# A minibinder against an ABM domain-containing protein from Bacillales

Target sequence: MIIIHAYLVVDPKHREEFLTLSKSIVEGSQAEEGNITYRLFEESDQPNSFVIVERWKDQAAVDFHNQTAHFLNFVGQVPALVLEPVNAEVYEVVDN

Starting binder, 77 residues: GPLSPEEAFEIFKTLSDDDLFVLGEYTKKLSREGKKEYGKYYALIQSMMSPDARKNYEPTEEELKRGEEIFKKYLLR

Predicted structure:
Amino acid sequence: MIIIHAYLVVDPKHREEFLTLSKSIVEGSQAEEGNITYRLFEESDQPNSFVIVERWKDQAAVDFHNQTAHFLNFVGQVPALVLEPVNAEVYEVVDN
Amino acid sequence: GPLSPEEAFEIFKTLSDDDLFVLGEYTKKLSREGKKEYGKYYALIQSMMSPDARKNYEPTEEELKRGEEIFKKYLLR
Repeated sequence: MIIIHAYLVVDPKHREEFLTLSKSIVEGSQAEEGNITYRLFEESDQPNSFVIVERWKDQAAVDFHNQTAHFLNFVGQVPALVLEPVNAEVYEVVDN
Repeated sequence: GPLSPEEAFEIFKTLSDDDLFVLGEYTKKLSREGKKEYGKYYALIQSMMSPDARKNYEPTEEELKRGEEIFKKYLLR
């Protein structure tokens, strides 16, 4: 299983545009066969500080996700909406 | 002109994880310096790197030079 935490610091003047854009990637990603979960959260005391919490079956599921129209549209558009580069943390969870 | 995310993806999938890392750090630097159009390359690279290839330290000057060379070779037309 692959876990991804994508941190986004959204420019307040682009908040609504970001929320509209993110709805597309959330809905599209949740429809992918390899997706376990895909959820957008906002930090309760830090407005416009978001994290996308993603769980994928395996690396093949992530590789497929990276080729989808909803993903490529998001990565093409989101840099104009954020105050700093998107920071992704990626973890592989293995069974012993 | 700037590549689409689809065009960039096709190039990036041919690169090693080491090349993706240094290219990612260089494009991150450009985005931080105000060239936000290159932030899409960094975002895409982060999604494409395997967990084992990720590095949790600031890039060296040599790594940034290598990243710039790759950027000029593949991403400038």

The site on the target combined a helical face, including N66, Q67, F71, L72, V75 and G76, with a loop carrying V82, P85 and V86 and a strand running from N87 to E92. The binder's first helix met the helical face through P5, E6 and F9, while K28 and R32 of its second helix rested against the loop. Its third helix spanned the site, and the loop after it reached the target's strand.

Nothing was tested at the bench: all structures and effects on binding came from a model. Each mutant was compared with the parent, the best design up to that point.

## F9Y

F9Y, in the binder's first helix, came out far ahead in the prediction. The tyrosine lay against the target's N66 and Q67, as the phenylalanine had, and the binder's Q46 gained a contact with the target's N87. A ring bearing a hydroxyl probably suited these amide side chains better than a purely nonpolar one, although the contacts changed too little to explain so large a gain. This mutant became the parent.

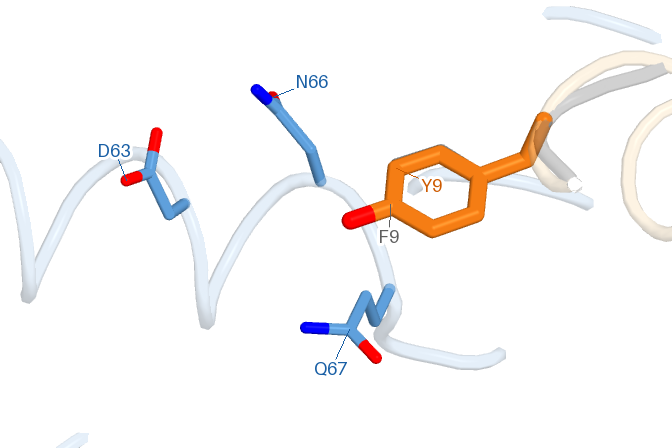
F9Y beside the target's D63, N66 and Q67, with the old side chain in gray, the new one in orange and target residues in blue. Each close-up shows one of several predicted models, with close polar atoms joined by dashes; the discussion ignores those that don't recur across predictions.

## R32Y

The second-helix substitution R32Y left the prediction about level. Arginine had leaned on the target's P85, and tyrosine touched both P85 and E84. Aromatic rings often pair well with proline, but the wider contact brought no evident advantage, and R32 was retained.

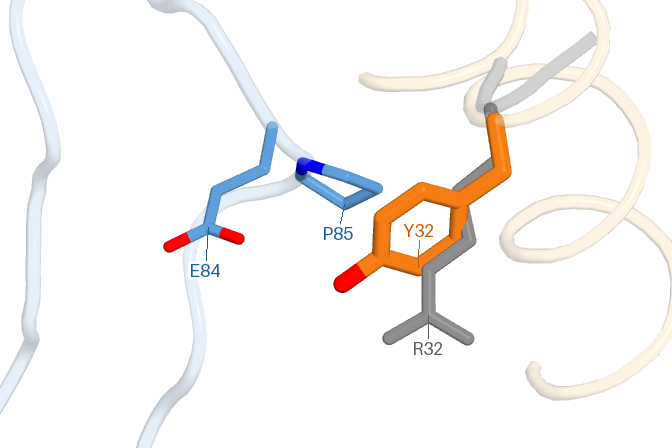
R32Y with the target's E84 and P85.

## A43F

With A43F, in the third helix, the design moved far ahead of its parent in the prediction. Alanine had reached only the target's V75, whereas phenylalanine settled among F71, F74, V75, V78 and V86. The ring appeared to fill a hydrophobic pocket between the target's helix and loop that a methyl group had left largely empty. The binder's S47 lost its side-chain hydrogen bond to the target's N66, apparently an affordable price.

A43F was carried forward with F9Y. In the model of this new parent, Y9 also formed a hydrogen bond with the target's Q67.

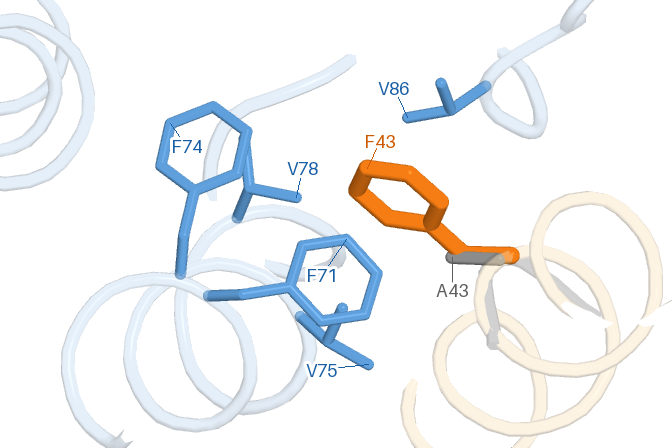
A43F among the target's F71, F74, V75, V78 and V86.

## P51Y

P51Y, in the loop after the third helix, made no clear difference to the prediction. Proline had rested on the target's V90; tyrosine made a backbone-to-backbone hydrogen bond with that residue and touched E89 and Y91. The binder's F43 gained the target's A88 but lost F71, while the R54–V90 contact and the Y9–Q67 bond disappeared. Gains along the strand may have been offset by these losses, and the parent was unchanged.

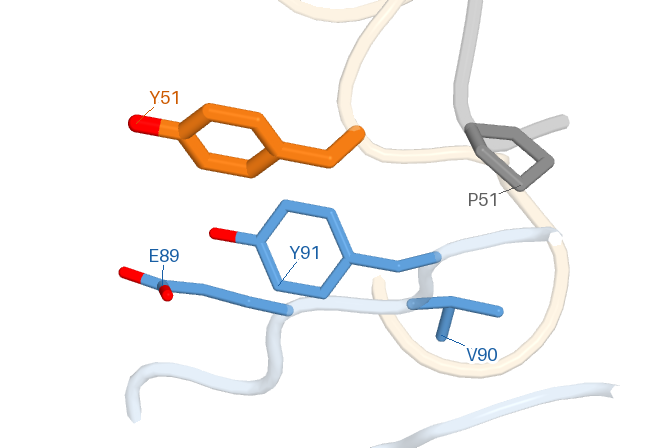
P51Y with the target's E89, V90 and Y91, the old binder superimposed on the new pose.

## S50G

In the same loop, S50G finished roughly even with the parent. Serine had no persistent contact with the target, and glycine only grazed V90. The binder's K55 picked up the target's E89, while Y9 lost touch with N66 and R54 with V90. The serine side chain seemed to contribute little, but removing it offered nothing, so it stayed.

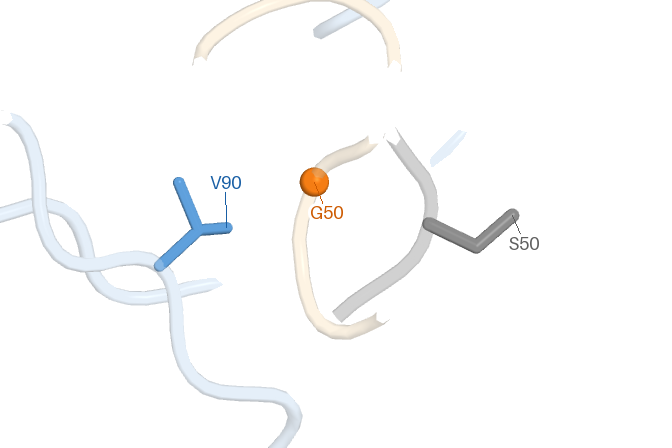
S50G near the target's V90.

## G1E

The prediction hardly moved for G1E, at the binder's N-terminus. Neither residue held a contact with the target, so the added charge had no apparent partner there. The Y9–Q67 hydrogen bond was absent from this model, and its loss after such a remote, neutral change suggested that it was marginal. G1 was kept.

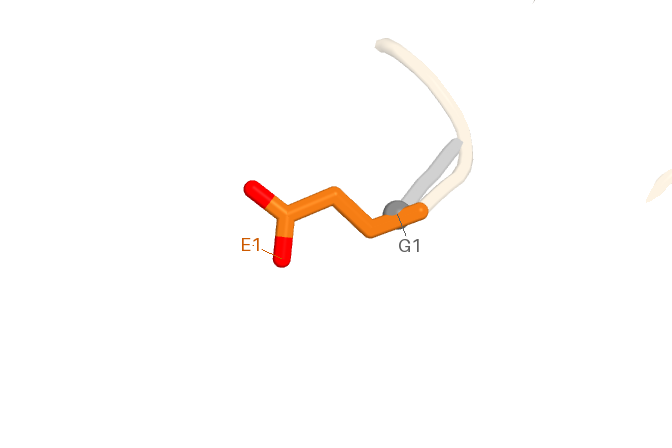
G1E, with no target residue near enough to be drawn.

## K40W

K40W, in the third helix, fell far behind in the prediction. Lysine had lain across the target's V75 and G76; tryptophan touched V75 and P79 instead, and the Y9–Q67 bond was lost. A flexible lysine can follow the surface of a helix, whereas the large, rigid indole may have been hard to accommodate so near the pocket holding F43. The substitution was discarded.

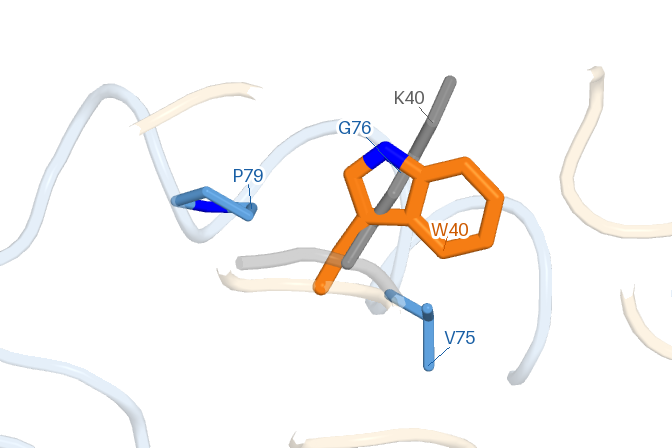
K40W against the target's V75, G76 and P79.

## K40I

At the same position, K40I came out behind the parent in the prediction. Isoleucine met the target's G76 and P79 but gave up lysine's contact with V75, and the binder's F43 lost its contact with the target's F71. Branching close to the backbone may have disturbed the seating of the helix. Like tryptophan, this more hydrophobic residue did not displace lysine.

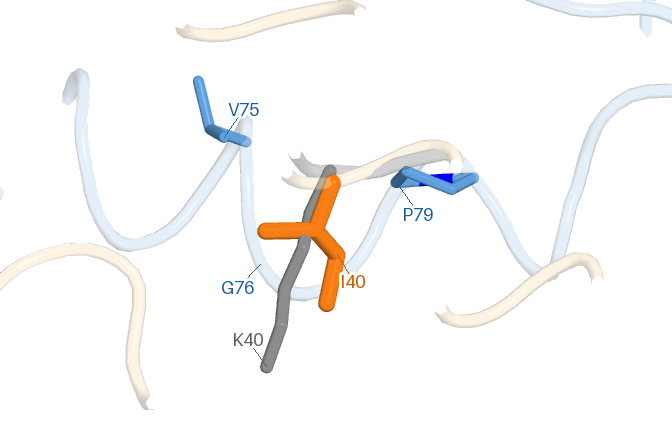
K40I against the target's V75, G76 and P79.

## R32K

The predicted result for R32K was essentially a tie. Lysine preserved the positive charge and rested on the target's P85 as arginine had, with the Y9–Q67 bond again missing. Taken with R32Y, this suggested that quite different side chains could cover the proline from here. The parent kept its arginine.

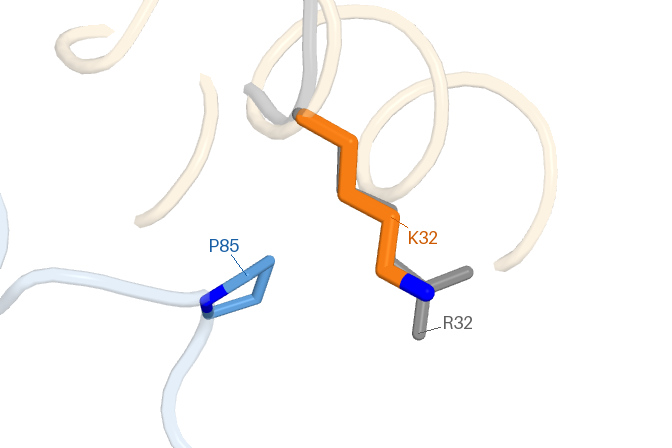
R32K beside the target's P85.

## Y42I

Y42I put the design far behind in the prediction. Isoleucine in this third-helix position still touched the target's P85, as tyrosine had, but the surroundings changed. The binder's K28 lost P85, Q46 lost its hydrogen bond to the backbone of the target's V86, and the Y9–Q67 bond dropped out; P51 gained the target's Y91. The flat ring probably covered the proline and supported neighboring side chains in a way that a shorter, branched residue could not. Y42 remained.

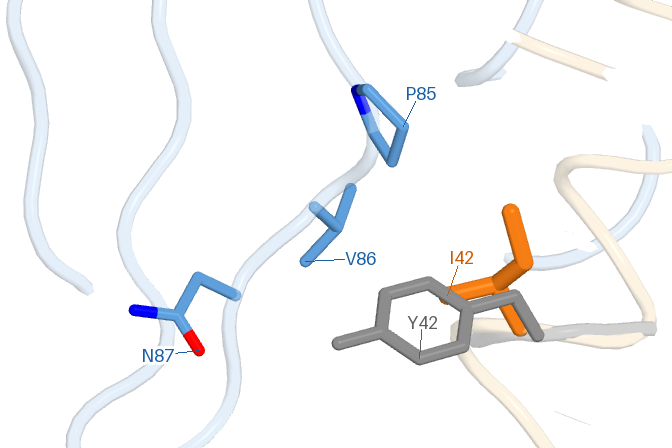
Y42I with the target's P85, V86 and N87.

## K40G

K40G neither gained nor lost appreciable ground in the prediction. In place of lysine's contacts with the target's V75 and G76, glycine merely brushed V75 and P79. The binder's L44 gained the target's L72, and the Y9–Q67 bond was absent. Since the whole side chain could go, the earlier setbacks here more likely reflected unsuitable bulk than the loss of lysine. The parent stood.

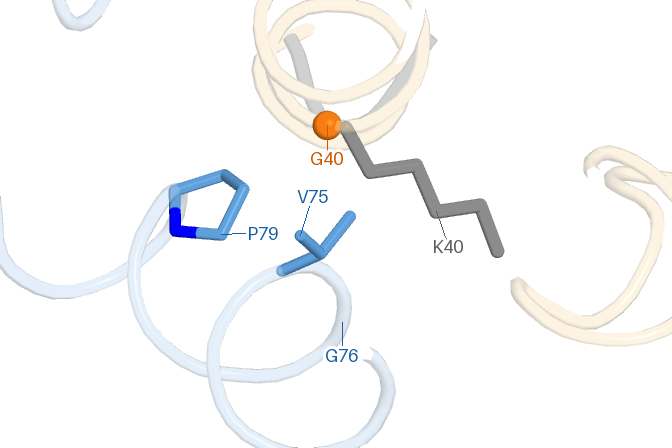
K40G near the target's V75, G76 and P79.

## K40A

For K40A, the prediction was on a par with the parent. Alanine held the contact with the target's V75 but not G76, and the Y9–Q67 bond was lost. The series thus pointed to a position that accepted small or flexible residues and resisted rigid or branched bulk, with no need for a positive charge. K40 was retained.

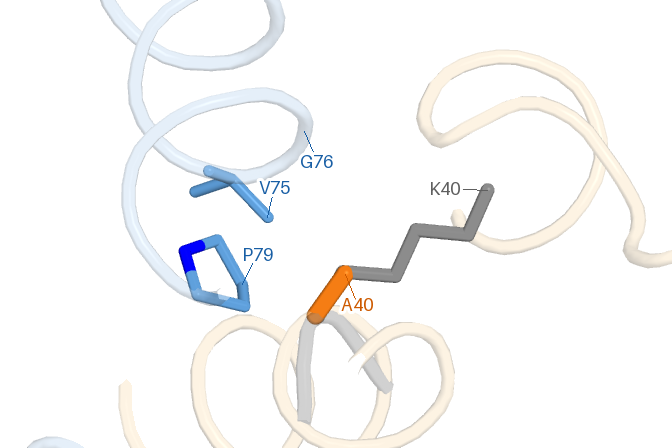
K40A near the target's V75, G76 and P79.

## K36D

K36D, early in the third helix, trailed the parent in the prediction. Lysine had formed a hydrogen bond to the backbone of the target's V82, while aspartate made only a glancing contact with P79; the Y9–Q67 bond also went. Short and negatively charged, aspartate could not replace lysine as a donor to a backbone carbonyl, which plausibly explained the decline. It was not adopted.

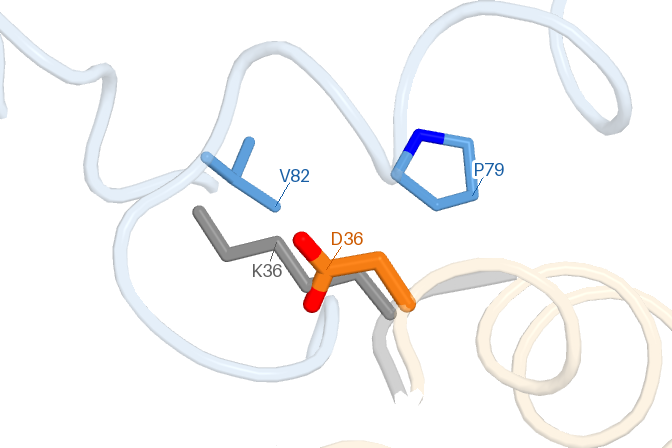
K36D with the target's P79 and V82.

## Q46Y

The third-helix mutant Q46Y also came out behind in the prediction. Glutamine had hydrogen-bonded to the backbone of the target's V86 and A88 and lain against N87 and A88. Tyrosine only skimmed A88 and V90, and both the F43–F71 contact and the Y9–Q67 bond were lost. An amide can donate and accept hydrogen bonds at once, making it a natural partner for an exposed strand edge, and the ring apparently could not take over that role. Q46 stayed.

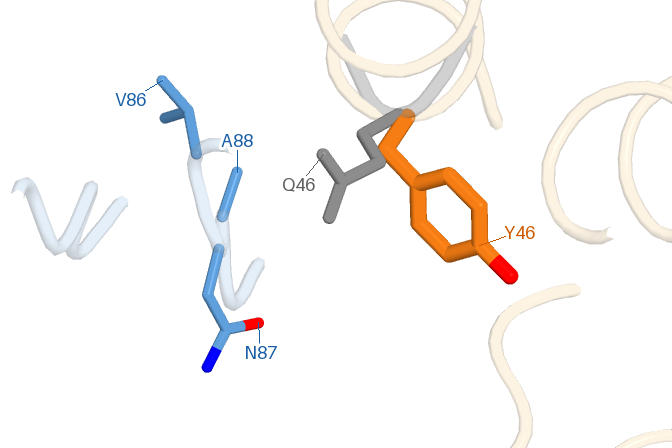
Q46Y beside the target's V86, N87 and A88.

## L44N

After L44N, the design ended far behind in the prediction. Leucine, next to F43 in the binder, had made a nonpolar contact with the target's F71. The mutant could not be placed reliably on the target, so no new contacts could be assigned. A polar amide was presumably a poor match for this hydrophobic surface, and leucine was kept.

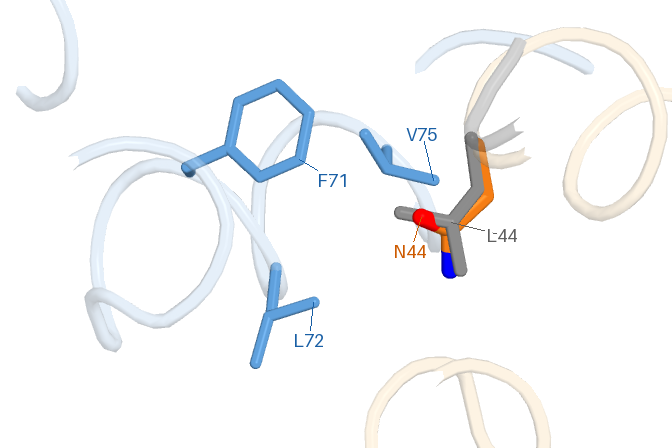
L44N with the target's F71, L72 and V75.

## K55R

K55R produced no meaningful shift in the prediction. Neither basic residue at this loop position engaged the target consistently, and the other contacts were undisturbed. As expected for a conservative exchange outside the interface, there was nothing to favor it over the parent.

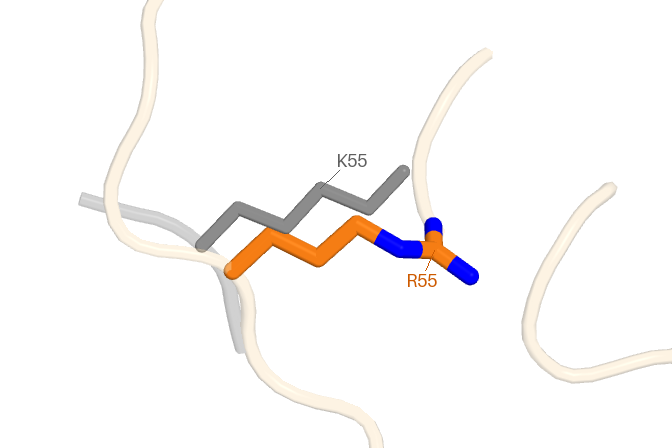
K55R, with no target residue close enough to be shown.

## K28Y

In the second helix, K28Y drew about level with the parent in the prediction. Tyrosine took over lysine's contact with the target's P85, and the binder's P5 gained the target's G76. The Y9–Q67 and Q46–V86 hydrogen bonds were lost, so their absence alone seemed unlikely to explain the decline seen with Y42I. As at position 32, another ring beside the proline brought no benefit, and K28 remained.

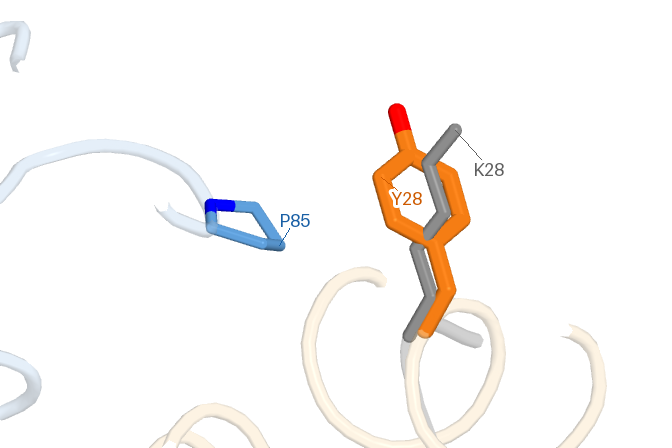
K28Y beside the target's P85.

## P5F

P5F, at the start of the first helix, dropped far behind in the prediction. Proline had sat against the target's L72, but with phenylalanine the binding pose was too uncertain to interpret. The larger ring may have crowded the target's helix, or the binder may have relied on proline to shape its own first turn; the contacts could not distinguish these possibilities. P5 was retained.

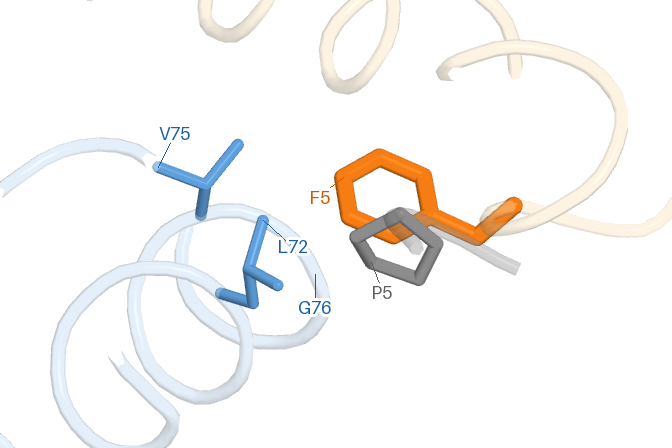
P5F with the target's L72, V75 and G76.

## The resulting design

The best design overall was F9Y+A43F, which came out far ahead of the starting binder in the prediction and had a confidently modelled interface.

Final sequence: GPLSPEEAYEIFKTLSDDDLFVLGEYTKKLSREGKKEYGKYYFLIQSMMSPDARKNYEPTEEELKRGEEIFKKYLLR

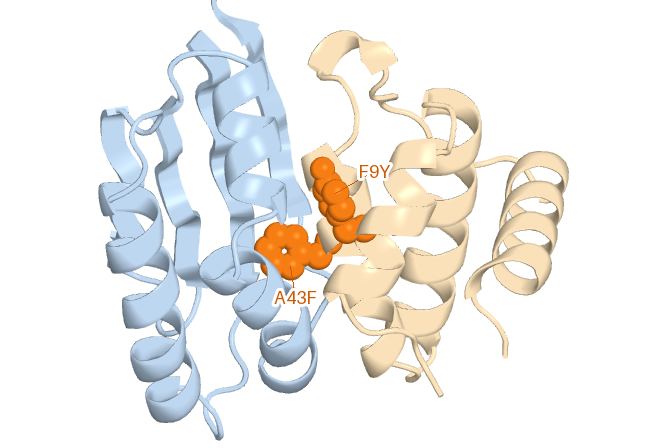
The whole final complex, with the target in pale blue, the binder in pale orange and the substituted side chains Y9 and F43 as orange spheres.

## What the target wanted from a binder

The predictions favored a hydrophobic center on the binder's third helix: phenylalanine at 43 to fill the pocket formed by the target's F71, F74, V75, V78 and V86, and leucine at 44 against F71. Around it, they favored the binder's Y42 over the target's P85 and the compact P5 against L72.

At the polar margins, the preferred binder residues were tyrosine at 9 beside the target's N66 and Q67, lysine at 36 to reach the backbone of V82, and glutamine at 46 to pair with the backbone of V86 and A88. Binder positions 1, 28, 32, 50, 51 and 55 tolerated the substitutions tried, without gaining from them.

The predictions argued against rigid or branched bulk at binder position 40, a large ring at 5 or 46, a short acid at 36, a polar residue at 44 and loss of the ring at 42. Added bulk paid off where the target offered a pocket to receive it; elsewhere, the model favored residues that matched the surface and its exposed backbone.